The surface that this antibody Fv covered on its target, a DUF2188 domain-containing protein from Bacillaceae, consisted mainly of two loops rich in charged and polar residues, along with parts of the neighbouring strands. All structures here were generated by modelling, and every effect on binding was predicted from them rather than measured.

Target sequence: MEAKIFHVVPNEEKNKWDIKIEGRDHAEKTFDKKDIATDEARKLADEARPSQVVLHRENGEIEDVSKYSTNG

Starting antibody: VH: QVQLVESGPGRVKPSQTLSLTCTVSGDSISNGNVQWNWIRQPAGKELEWIGRIDNLEITTYNPSLKSRVTISVDRSKNEFSLTLNSVTAADTAVYFCGRQKLFGYFDYWGQGTLVTVSS VL: AIQMTQSPSTLSASVGDRVTITCRASQDISSYLAWYQQKPGKAPKLLIYDASTLQSGVPTRFSGSGSGTEFTLTISSLQPDDFASYYCQQSYEYWTFGRGTKVEIK

Predicted starting complex, target first:
């Protein structure tokens, strides 16, 4: 079973944060703050195990990857 | 100016392994805002996405090819590579490397290299 | 997988003609569509992204329109440099390309 990957990424204007699923250009959810988007992405990942959350910096660079295993 | 250049053999025998390298200039292979892709085009047929690799070396492959494909990076040479195992005549195509804006469009492409699978 | 159907497959036109190429998606892809130009022996070149946004350096005679399932690339006055093949590509879910439209000299 392929792991679902959730990205927390700044929007184009860099004033909001999107949750995007790997392979999709469109946002699933958008939030005003990174910490809120991160919490929601972790909740989605926990519900969709096996999964990953990929955090991006404000400049778009990948910052961190958290893995959510099937047995977790 | 971002440039991508494919290199590798133009001919591979059936059942052998196709190996290609894409050399990147004008950008870093470690750029976290883009993804590095292999795309191919058989003669007279549509473009087919093969797979990609990101700056954390996480790979994603086209399911139809996944069992035979490996994509890797060489950060010291600013390159990424494609390995396709067990080739057949159906794998004859022009192979392109491409830079992709995160999950979107491909803004820079290499000029392509023809790989012919024949005895 | 989202299928992209382009029409026509081949189009004969003269310099100065208005050329219209269509691309249909098998499901709603909002505006997540790009158009590429490809000349023989060359790599595709990005023309339009997000359905209607012109890439930097692309002549304004190119325009894109559409959303949902139906998309159009228009060349308002065909130039000699525009005889090429044109491909659409969706990015709504992974990345699939249309089969292309070859624009030939009449």
């Amino acid at each position: 079973m392929e792991a679902k990957i959730f990205h927390v990424v700044p929007n184009e204007e860099k004033n909001k944060w999107d949750i995007k699923i790997e392979g999709r250009d469109h946002a699933e959810k958008t939030f005003d703050k990174k910490d809120i988007a991160t919490d929601e992405a972790r909740k989605l990942a926990d519900e969709a195990r096996p999964s990953q959350v990929v955090l991006h910096r404000e400049n778009g660079e990948i910052e961190d990857v958290s893995k959510y295993s099937t047995n977790g | 100016q971002v440039q991508l250049v494919e290199s590798g053999p133009g001919r591979v025998k059936p059942s052998q392994t196709l190996s290609l390298t894409c050399t990147v200039s004008g950008d870093s292979i470690s750029n976290g805002n883009v993804q590095w892709n292999w795309i191919r085009q058989p003669a007279g047929k549509e473009l087919e996405w093969i797979g990609r690799i990101d700056n954390l070396e996480i790979t994603t492959y086209n399911p139809s090819l996944k069992s035979r494909v490996t994509i890797s990076v060489d950060r010291s040479k600013n390159e990424f590579s494609l390995t396709l195992n067990s080739v057949t005549a159906a794998d004859t195509a022009v192979y392109f490397c491409g830079r992709q804006k995160l999950f979107g469009y491909f803004d820079y492409w290499g000029q392509g290299t023809l790989v012919t699978v024949s005895s | 997988a989202i299928q992209m159907t382009q029409s026509p497959s081949t189009l004969s036109a003269s310099v100065g003609d208005r050329v219209t190429i269509t691309c249909r998606a098998s499901q709603d892809i909002s505006s997540y569509l790009a158009w590429y130009q490809q000349k023989p022996g060359k790599a595709p070149k990005l023309l339009i992204y997000d359905a209607s946004t012109l890439q930097s350096g692309v002549p304004t005679r190119f325009s894109g329109s559409g959303s949902g399932t139906e998309f159009t690339l228009t060349i308002s006055s065909l130039q000699p440099d525009d005889f090429a093949s044109y491909y659409c590509q969706q990015s709504y879910e992974y990345w699939t390309f249309g089969r292309g439209t070859k624009v030939e000299i009449k």

Residues were numbered sequentially along each chain, without an antibody numbering scheme. At the start, the target loop from Glu22 to His26 met light-chain CDR-L1 and CDR-L3, as well as heavy-chain Arg52, Thr60 and Phe103. The other loop, around target Gly60 and Ile62, faced heavy-chain CDR-H1 and CDR-H2. Each mutant was built from and compared with the best design so far, called the reference, and its mutations were kept only if it improved on that design.

According to the prediction, the mutant with heavy-chain G32Y, N33R and E57V bound worse than the reference. The antibody adopted a different pose, in which the CDR-H1 tyrosine lay against target Glu12 and the arginine found no steady replacement for the asparagine's contact with target Gly60. Heavy-chain position 57 had no stable partner before or after.

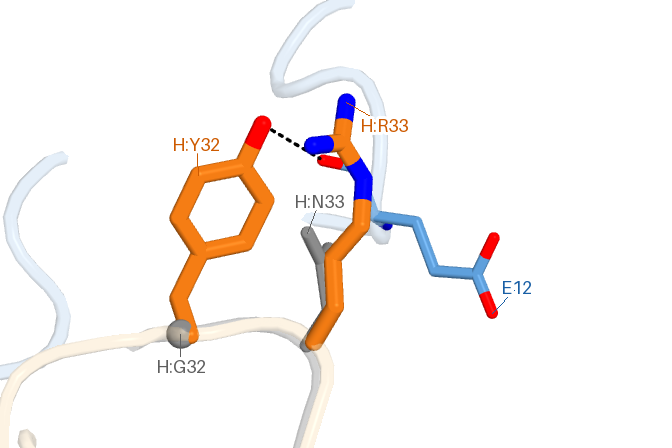
Heavy-chain G32Y and N33R near target Glu12, with the old binder laid onto the new pose, old side chains in gray, new ones in orange and target residues in blue. In every panel, a dashed line is a polar contact in that particular model; the text counts only contacts that most of the models share.

Heavy-chain T60S and F103L were made next, and the predicted outcome for binding was a decline. In the reference, the CDR-H2 threonine hydrogen-bonded to target Glu22, while the CDR-H3 phenylalanine rested on target His7, Glu22, Gly23 and Arg24. Leucine may have covered that patch less well than a flat ring, but the mutant could not be placed reliably.

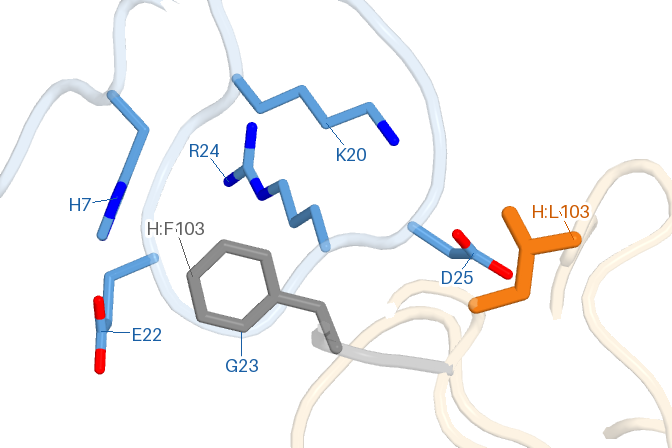
Heavy-chain F103L, laid onto the earlier pose, with target His7, Lys20 and Glu22 to Asp25.

With heavy-chain T60S and G104I, binding was likely to be poorer. The glycine in CDR-H3 had only grazed target Asp25, and a branched side chain there might have crowded the loop. No dependable pose emerged to test this, and the change to the threonine that bonded target Glu22 could also have mattered.

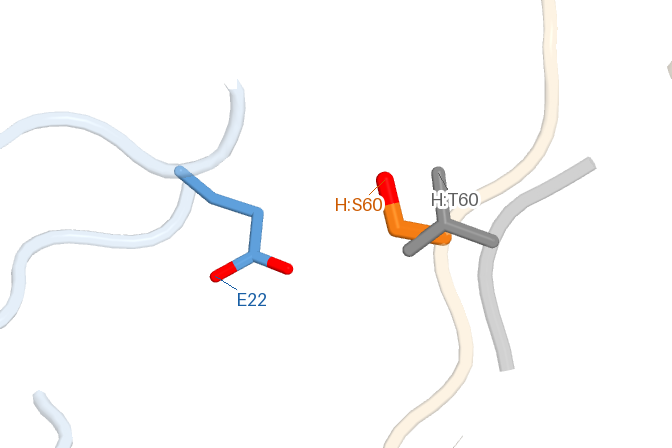
Heavy-chain T60S beside target Glu22.

Against the target, the mutant with heavy-chain T60L and light-chain S91E was predicted to perform far worse than the reference. Its pose was uncertain, but both original residues had hydrogen-bonded to acidic groups, the threonine to target Glu22 and the CDR-L3 serine to target Asp25. Leucine offered no hydroxyl, and glutamate would plausibly have repelled the aspartate.

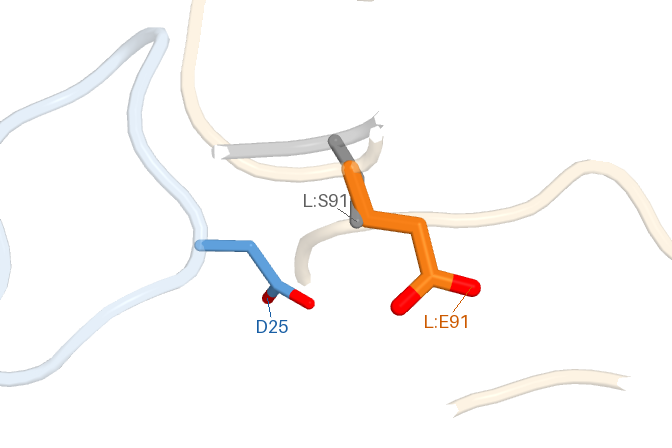
Light-chain S91E beside target Asp25.

In terms of predicted binding, heavy-chain G32Y, N33R and Q35M were a step backward. Of these CDR-H1 residues, only the asparagine had made a firm contact, with target Gly60. The glycine had brushed the same loop, and the glutamine had skimmed target Glu22. Without a trustworthy pose, the contacts could not explain the loss.

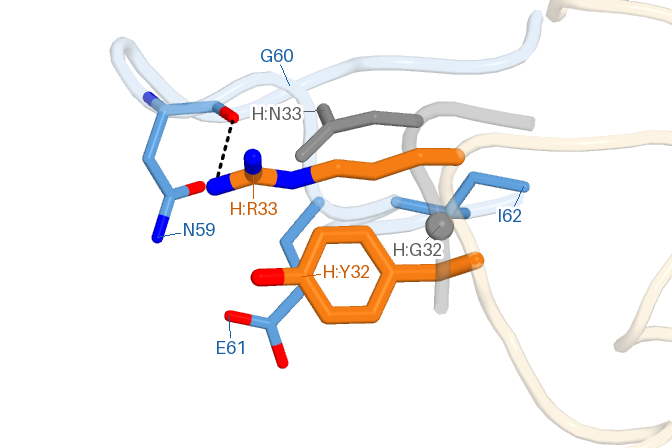
Heavy-chain G32Y and N33R with target Asn59 to Ile62.

The prediction had the mutant with heavy-chain L56V and F103W plus light-chain S91Y binding far worse than the reference. Valine shortened a side chain that had leaned on target Ile62 and Val65, while the two aromatic replacements added bulk where the antibody met target Glu22 to Asp25. Crowding was a possible cause, although the modelling settled on no clear arrangement.

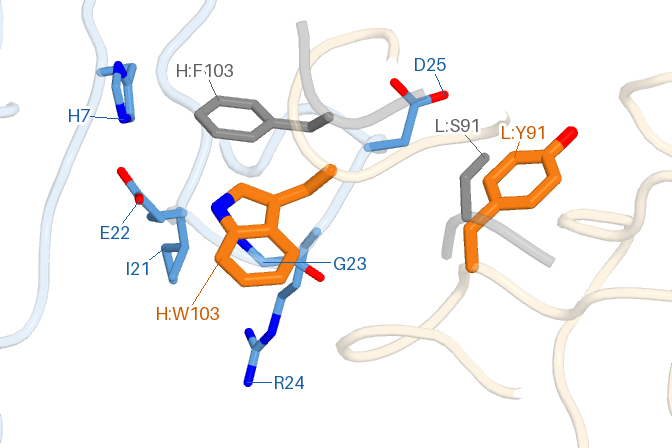
Heavy-chain F103W and light-chain S91Y with target His7 and Ile21 to Asp25.

The binder then received heavy-chain N33R and D54L, and the computed result was an improvement. The arginine lay against target Asn59, whereas the asparagine had met target Gly60. In CDR-H2, leucine packed against target Ile62, which the aspartate had hardly reached, and a nonpolar partner probably suited that isoleucine better. Heavy-chain Leu56 meanwhile lost its own contact with it. Both mutations entered the reference, their separate shares unresolved.

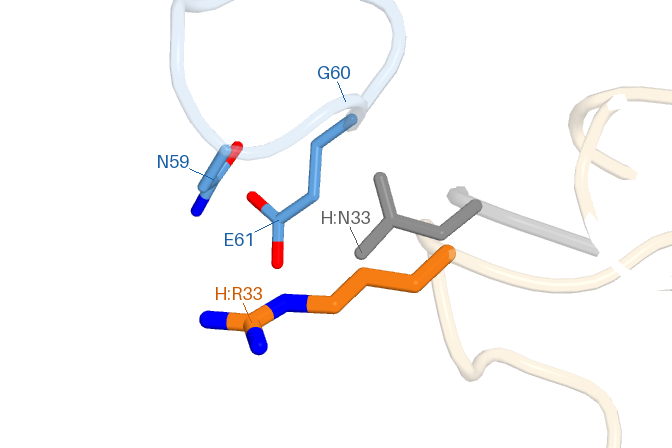
Heavy-chain N33R with target Asn59, Gly60 and Glu61.

Once heavy-chain N55M was made, binding was expected to be better. The CDR-H2 asparagine had touched target Ile62, and the longer, flexible methionine reached target Val65 as well, presumably burying more hydrophobic surface. A backbone-to-backbone hydrogen bond also appeared between heavy-chain Gly32 and target Ile62. The methionine was carried forward.

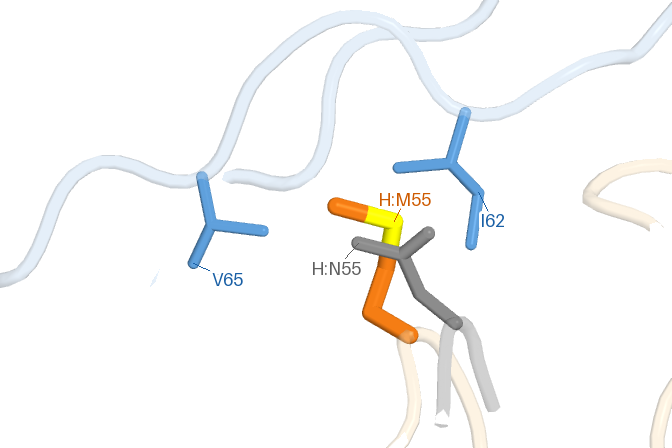
Heavy-chain N55M with target Ile62 and Val65.

The mutant with heavy-chain G32Y alone performed far worse than this reference in the modelling. Tyrosine gained packing against target Glu61 but gave up the glycine's backbone bond to target Ile62, and heavy-chain Phe103 lost contact with target Arg24. In this setting, glycine seemed to allow a close approach of the two backbones that the ring disturbed.

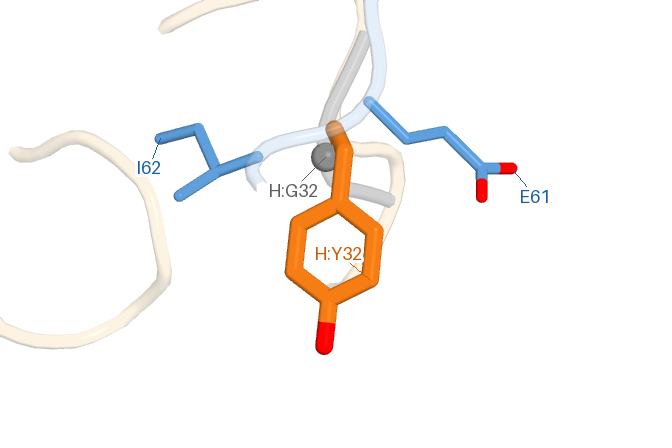
Heavy-chain G32Y with target Glu61 and Ile62.

For computed binding, heavy-chain T60N with light-chain Y92F and E93Y was a large step backward. The asparagine still touched target Glu22 but no longer hydrogen-bonded to it. In CDR-L3, the phenylalanine kept only a faint contact with target His26, and replacing the glutamate removed a salt bridge to target Arg24. Packing that remained without these polar bonds was apparently a poor substitute, though no single mutation could be blamed.

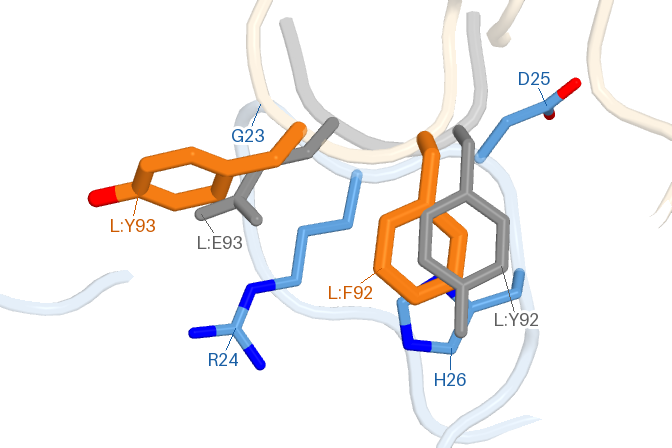
Light-chain Y92F and E93Y with target Gly23 to His26.

According to the prediction, the heavy-chain L54D mutant bound worse than the reference. Restoring aspartate left only a glancing contact with target Ile62, and heavy-chain Met55 and Ile58 both came away from target Val65. This reversal isolated one half of the earlier double mutation and supported the inference that leucine suited this hydrophobic patch better than a charged group.

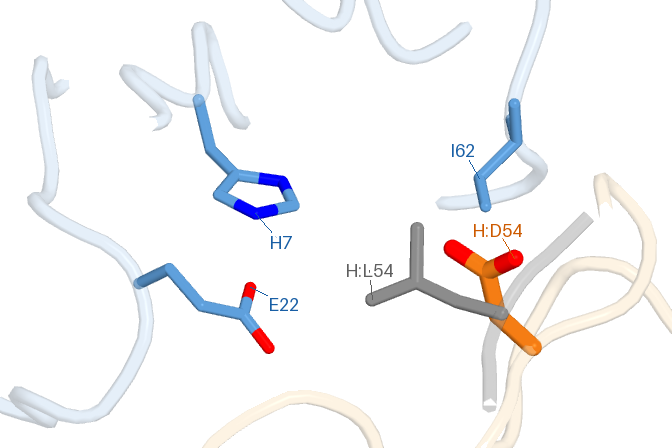
Heavy-chain L54D with target His7, Glu22 and Ile62.

Light-chain Y32S was introduced, and the predicted outcome was a decline in binding. The CDR-L1 tyrosine had lain across target Asp25 and His26, whereas serine scarcely reached the aspartate. Light-chain Ser91 and Glu93 also lost packing on that loop, which suggested that the large ring helped seat its neighbours.

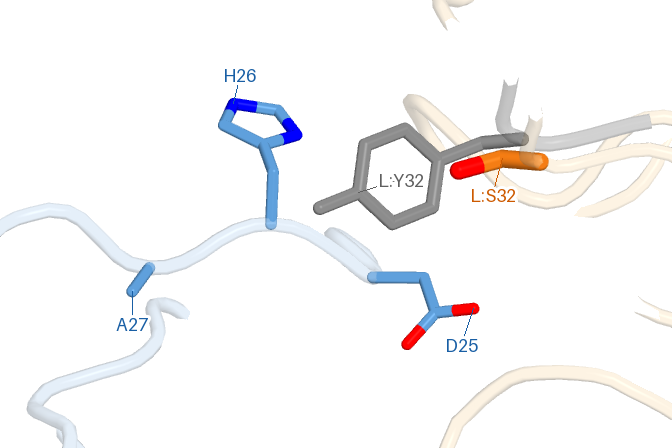
Light-chain Y32S with target Asp25, His26 and Ala27.

With heavy-chain R33Y and light-chain Y32T and Y92L, binding was likely to be far poorer. In the reference, the arginine now rested on target Glu61, and both tyrosines pressed against target His26. Removing both rings may have left that histidine poorly supported, but no reliable pose was available to confirm it.

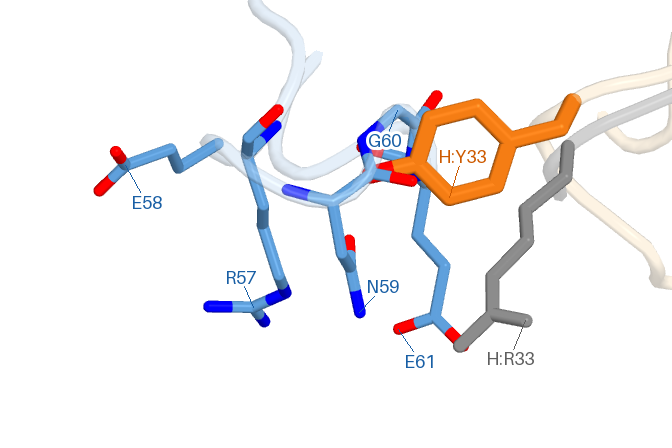
Heavy-chain R33Y, laid onto the earlier pose, with target Arg57 to Glu61.

Against the target, the light-chain Y92F mutant was predicted to perform about on par with the reference. Phenylalanine preserved both the packing and the backbone hydrogen bond to target His26, so the tyrosine hydroxyl appeared dispensable. The large loss when Y92F accompanied heavy-chain T60N and light-chain E93Y therefore probably arose from those mutations or from the combination. The reference kept its tyrosine.

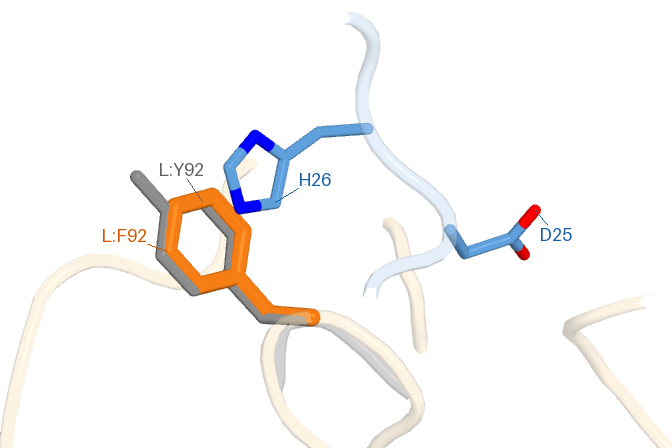
Light-chain Y92F with target Asp25 and His26.

In terms of predicted binding, heavy-chain G32Y, R52G and M55N together were an improvement over the reference. The tyrosine spread over target Asn59, Gly60 and Glu61, giving up the glycine's bond to target Ile62. The restored asparagine hydrogen-bonded to the backbone of target Gly60 and Ile62, and heavy-chain Arg33 bonded to the backbone of target Glu58. The salt bridge from heavy-chain Arg52 to target Glu22 disappeared, as did the packing of heavy-chain Leu54 on target Ile62, which heavy-chain Ile58 now contacted.

All three mutations were kept. A tyrosine that had been very costly alone was thus accommodated in different company. Perhaps removing the long arginine let the loops resettle while asparagine took over bonding to the target backbone, but the individual contributions were not separated.

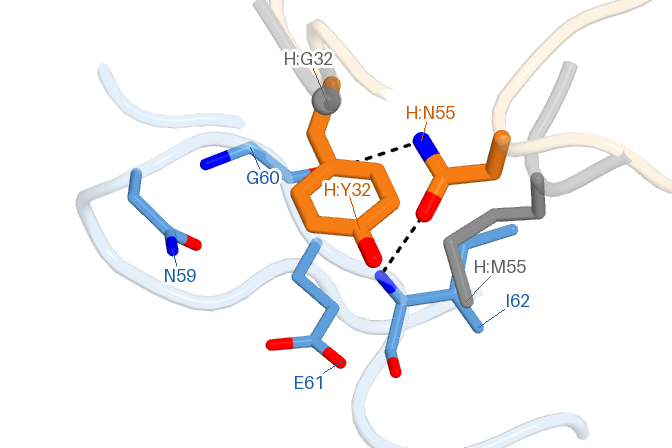
Heavy-chain M55N and G32Y with target Asn59 to Ile62, the old binder laid onto the new pose.

The mutant with heavy-chain R33E and light-chain Y92S and Y94R was predicted to bind worse than the new reference. Glutamate formed a salt bridge with target Lys14 but abandoned target Glu58 and Asn59. Serine retained little contact with target His26, and the light-chain arginine kept the backbone bond to target Gly23 without the packing. Heavy-chain Thr60 also lost its bond to target Glu22. The new charge pair seemingly could not repay these losses.

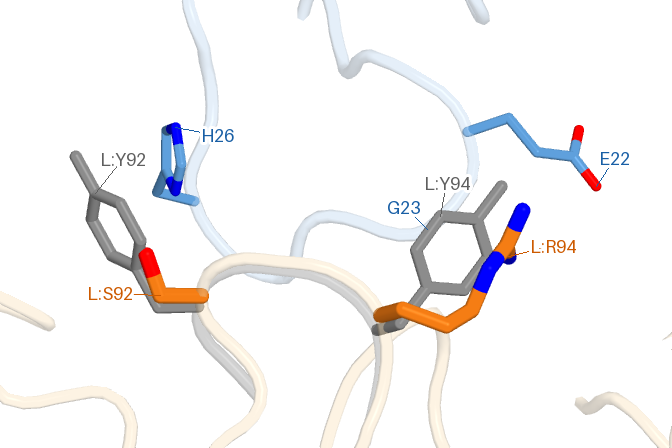
Light-chain Y92S and Y94R with target Glu22, Gly23 and His26.

Heavy-chain Y32F was combined with light-chain S91R and Y94I, and the computed outcome was a steep decline. The arginine replaced the serine's side-chain hydrogen bond to target Asp25 with a salt bridge, while isoleucine lost the packing on target Gly23. At the other loop, phenylalanine no longer reached target Asn59, and heavy-chain Asn55 lost its bond to target Gly60. These shifts did not clearly account for the size of the drop, but complementary charge was evidently no guarantee of a gain.

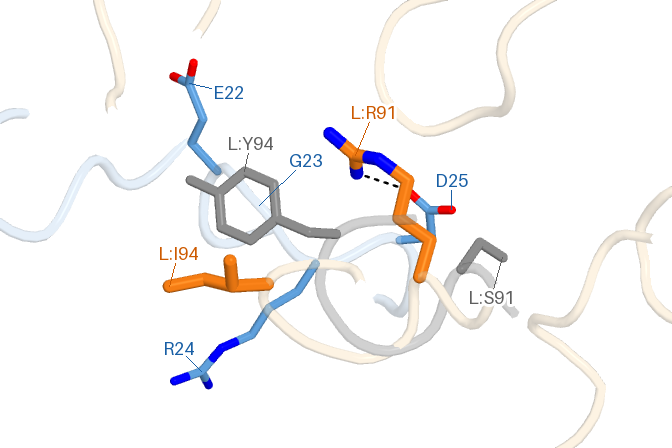
Light-chain S91R and Y94I with target Glu22 to Asp25.

When light-chain Y92F was made again, in the updated reference, binding was likely to be comparable. The packing and backbone bond to target His26 survived as before, again suggesting that the ring mattered more than its hydroxyl. The mutation was not retained.

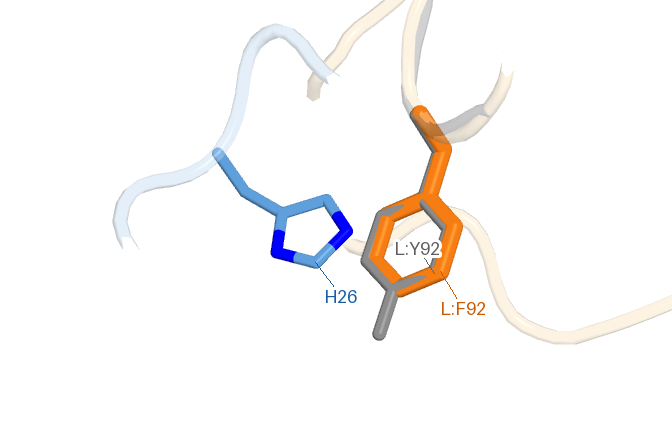
Light-chain Y92F beside target His26.

The best design overall carried heavy-chain G32Y, N33R, R52G and D54L, with heavy-chain position 55 back at asparagine and the light chain unchanged. It was predicted to bind far better than the starting antibody, and its interface was modelled with confidence.

Final antibody: VH: QVQLVESGPGRVKPSQTLSLTCTVSGDSISNYRVQWNWIRQPAGKELEWIGGILNLEITTYNPSLKSRVTISVDRSKNEFSLTLNSVTAADTAVYFCGRQKLFGYFDYWGQGTLVTVSS VL: AIQMTQSPSTLSASVGDRVTITCRASQDISSYLAWYQQKPGKAPKLLIYDASTLQSGVPTRFSGSGSGTEFTLTISSLQPDDFASYYCQQSYEYWTFGRGTKVEIK

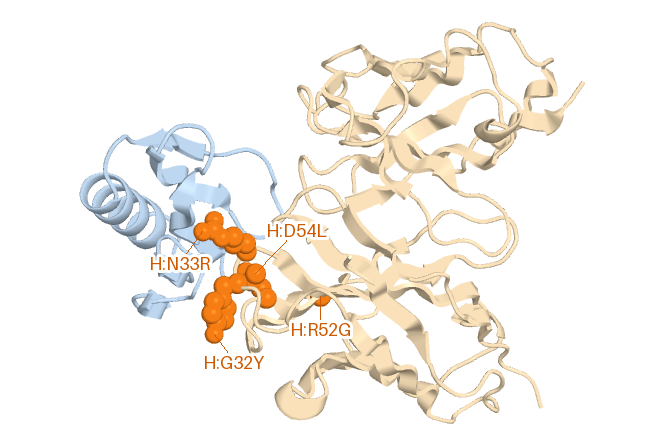
The whole final complex, with the target in pale blue, the binder in pale orange and the side chains that differed from the start as orange spheres.

At the target loop from Glu22 to His26, the predictions favored aromatic packing combined with well-placed polar groups. The rings came from heavy-chain Phe103 and light-chain Tyr32, Tyr94 and Trp95, with either tyrosine or phenylalanine at light-chain position 92. Small hydroxyl side chains, heavy-chain Thr60 and light-chain Ser91, bonded to target Glu22 and Asp25 respectively, and acidic light-chain Glu93 paired with target Arg24. Many of these positions were changed only in groups, and light-chain Trp95 not at all, so their individual importance remained an inference.

At the target loop from Glu58 to Ile62, the predictions favored a cooperating heavy-chain set: a ring at position 32, Arg33 and Asn55 to bond with the target backbone, glycine at 52, and nonpolar residues at 54 and 58. They argued against installing that ring without its accompanying mutations, returning aspartate to heavy-chain position 54, or shrinking light-chain Tyr32. They also disfavored combinations that enlarged light-chain Ser91, replaced heavy-chain Thr60, or gained a salt bridge at the expense of existing packing and hydrogen bonds.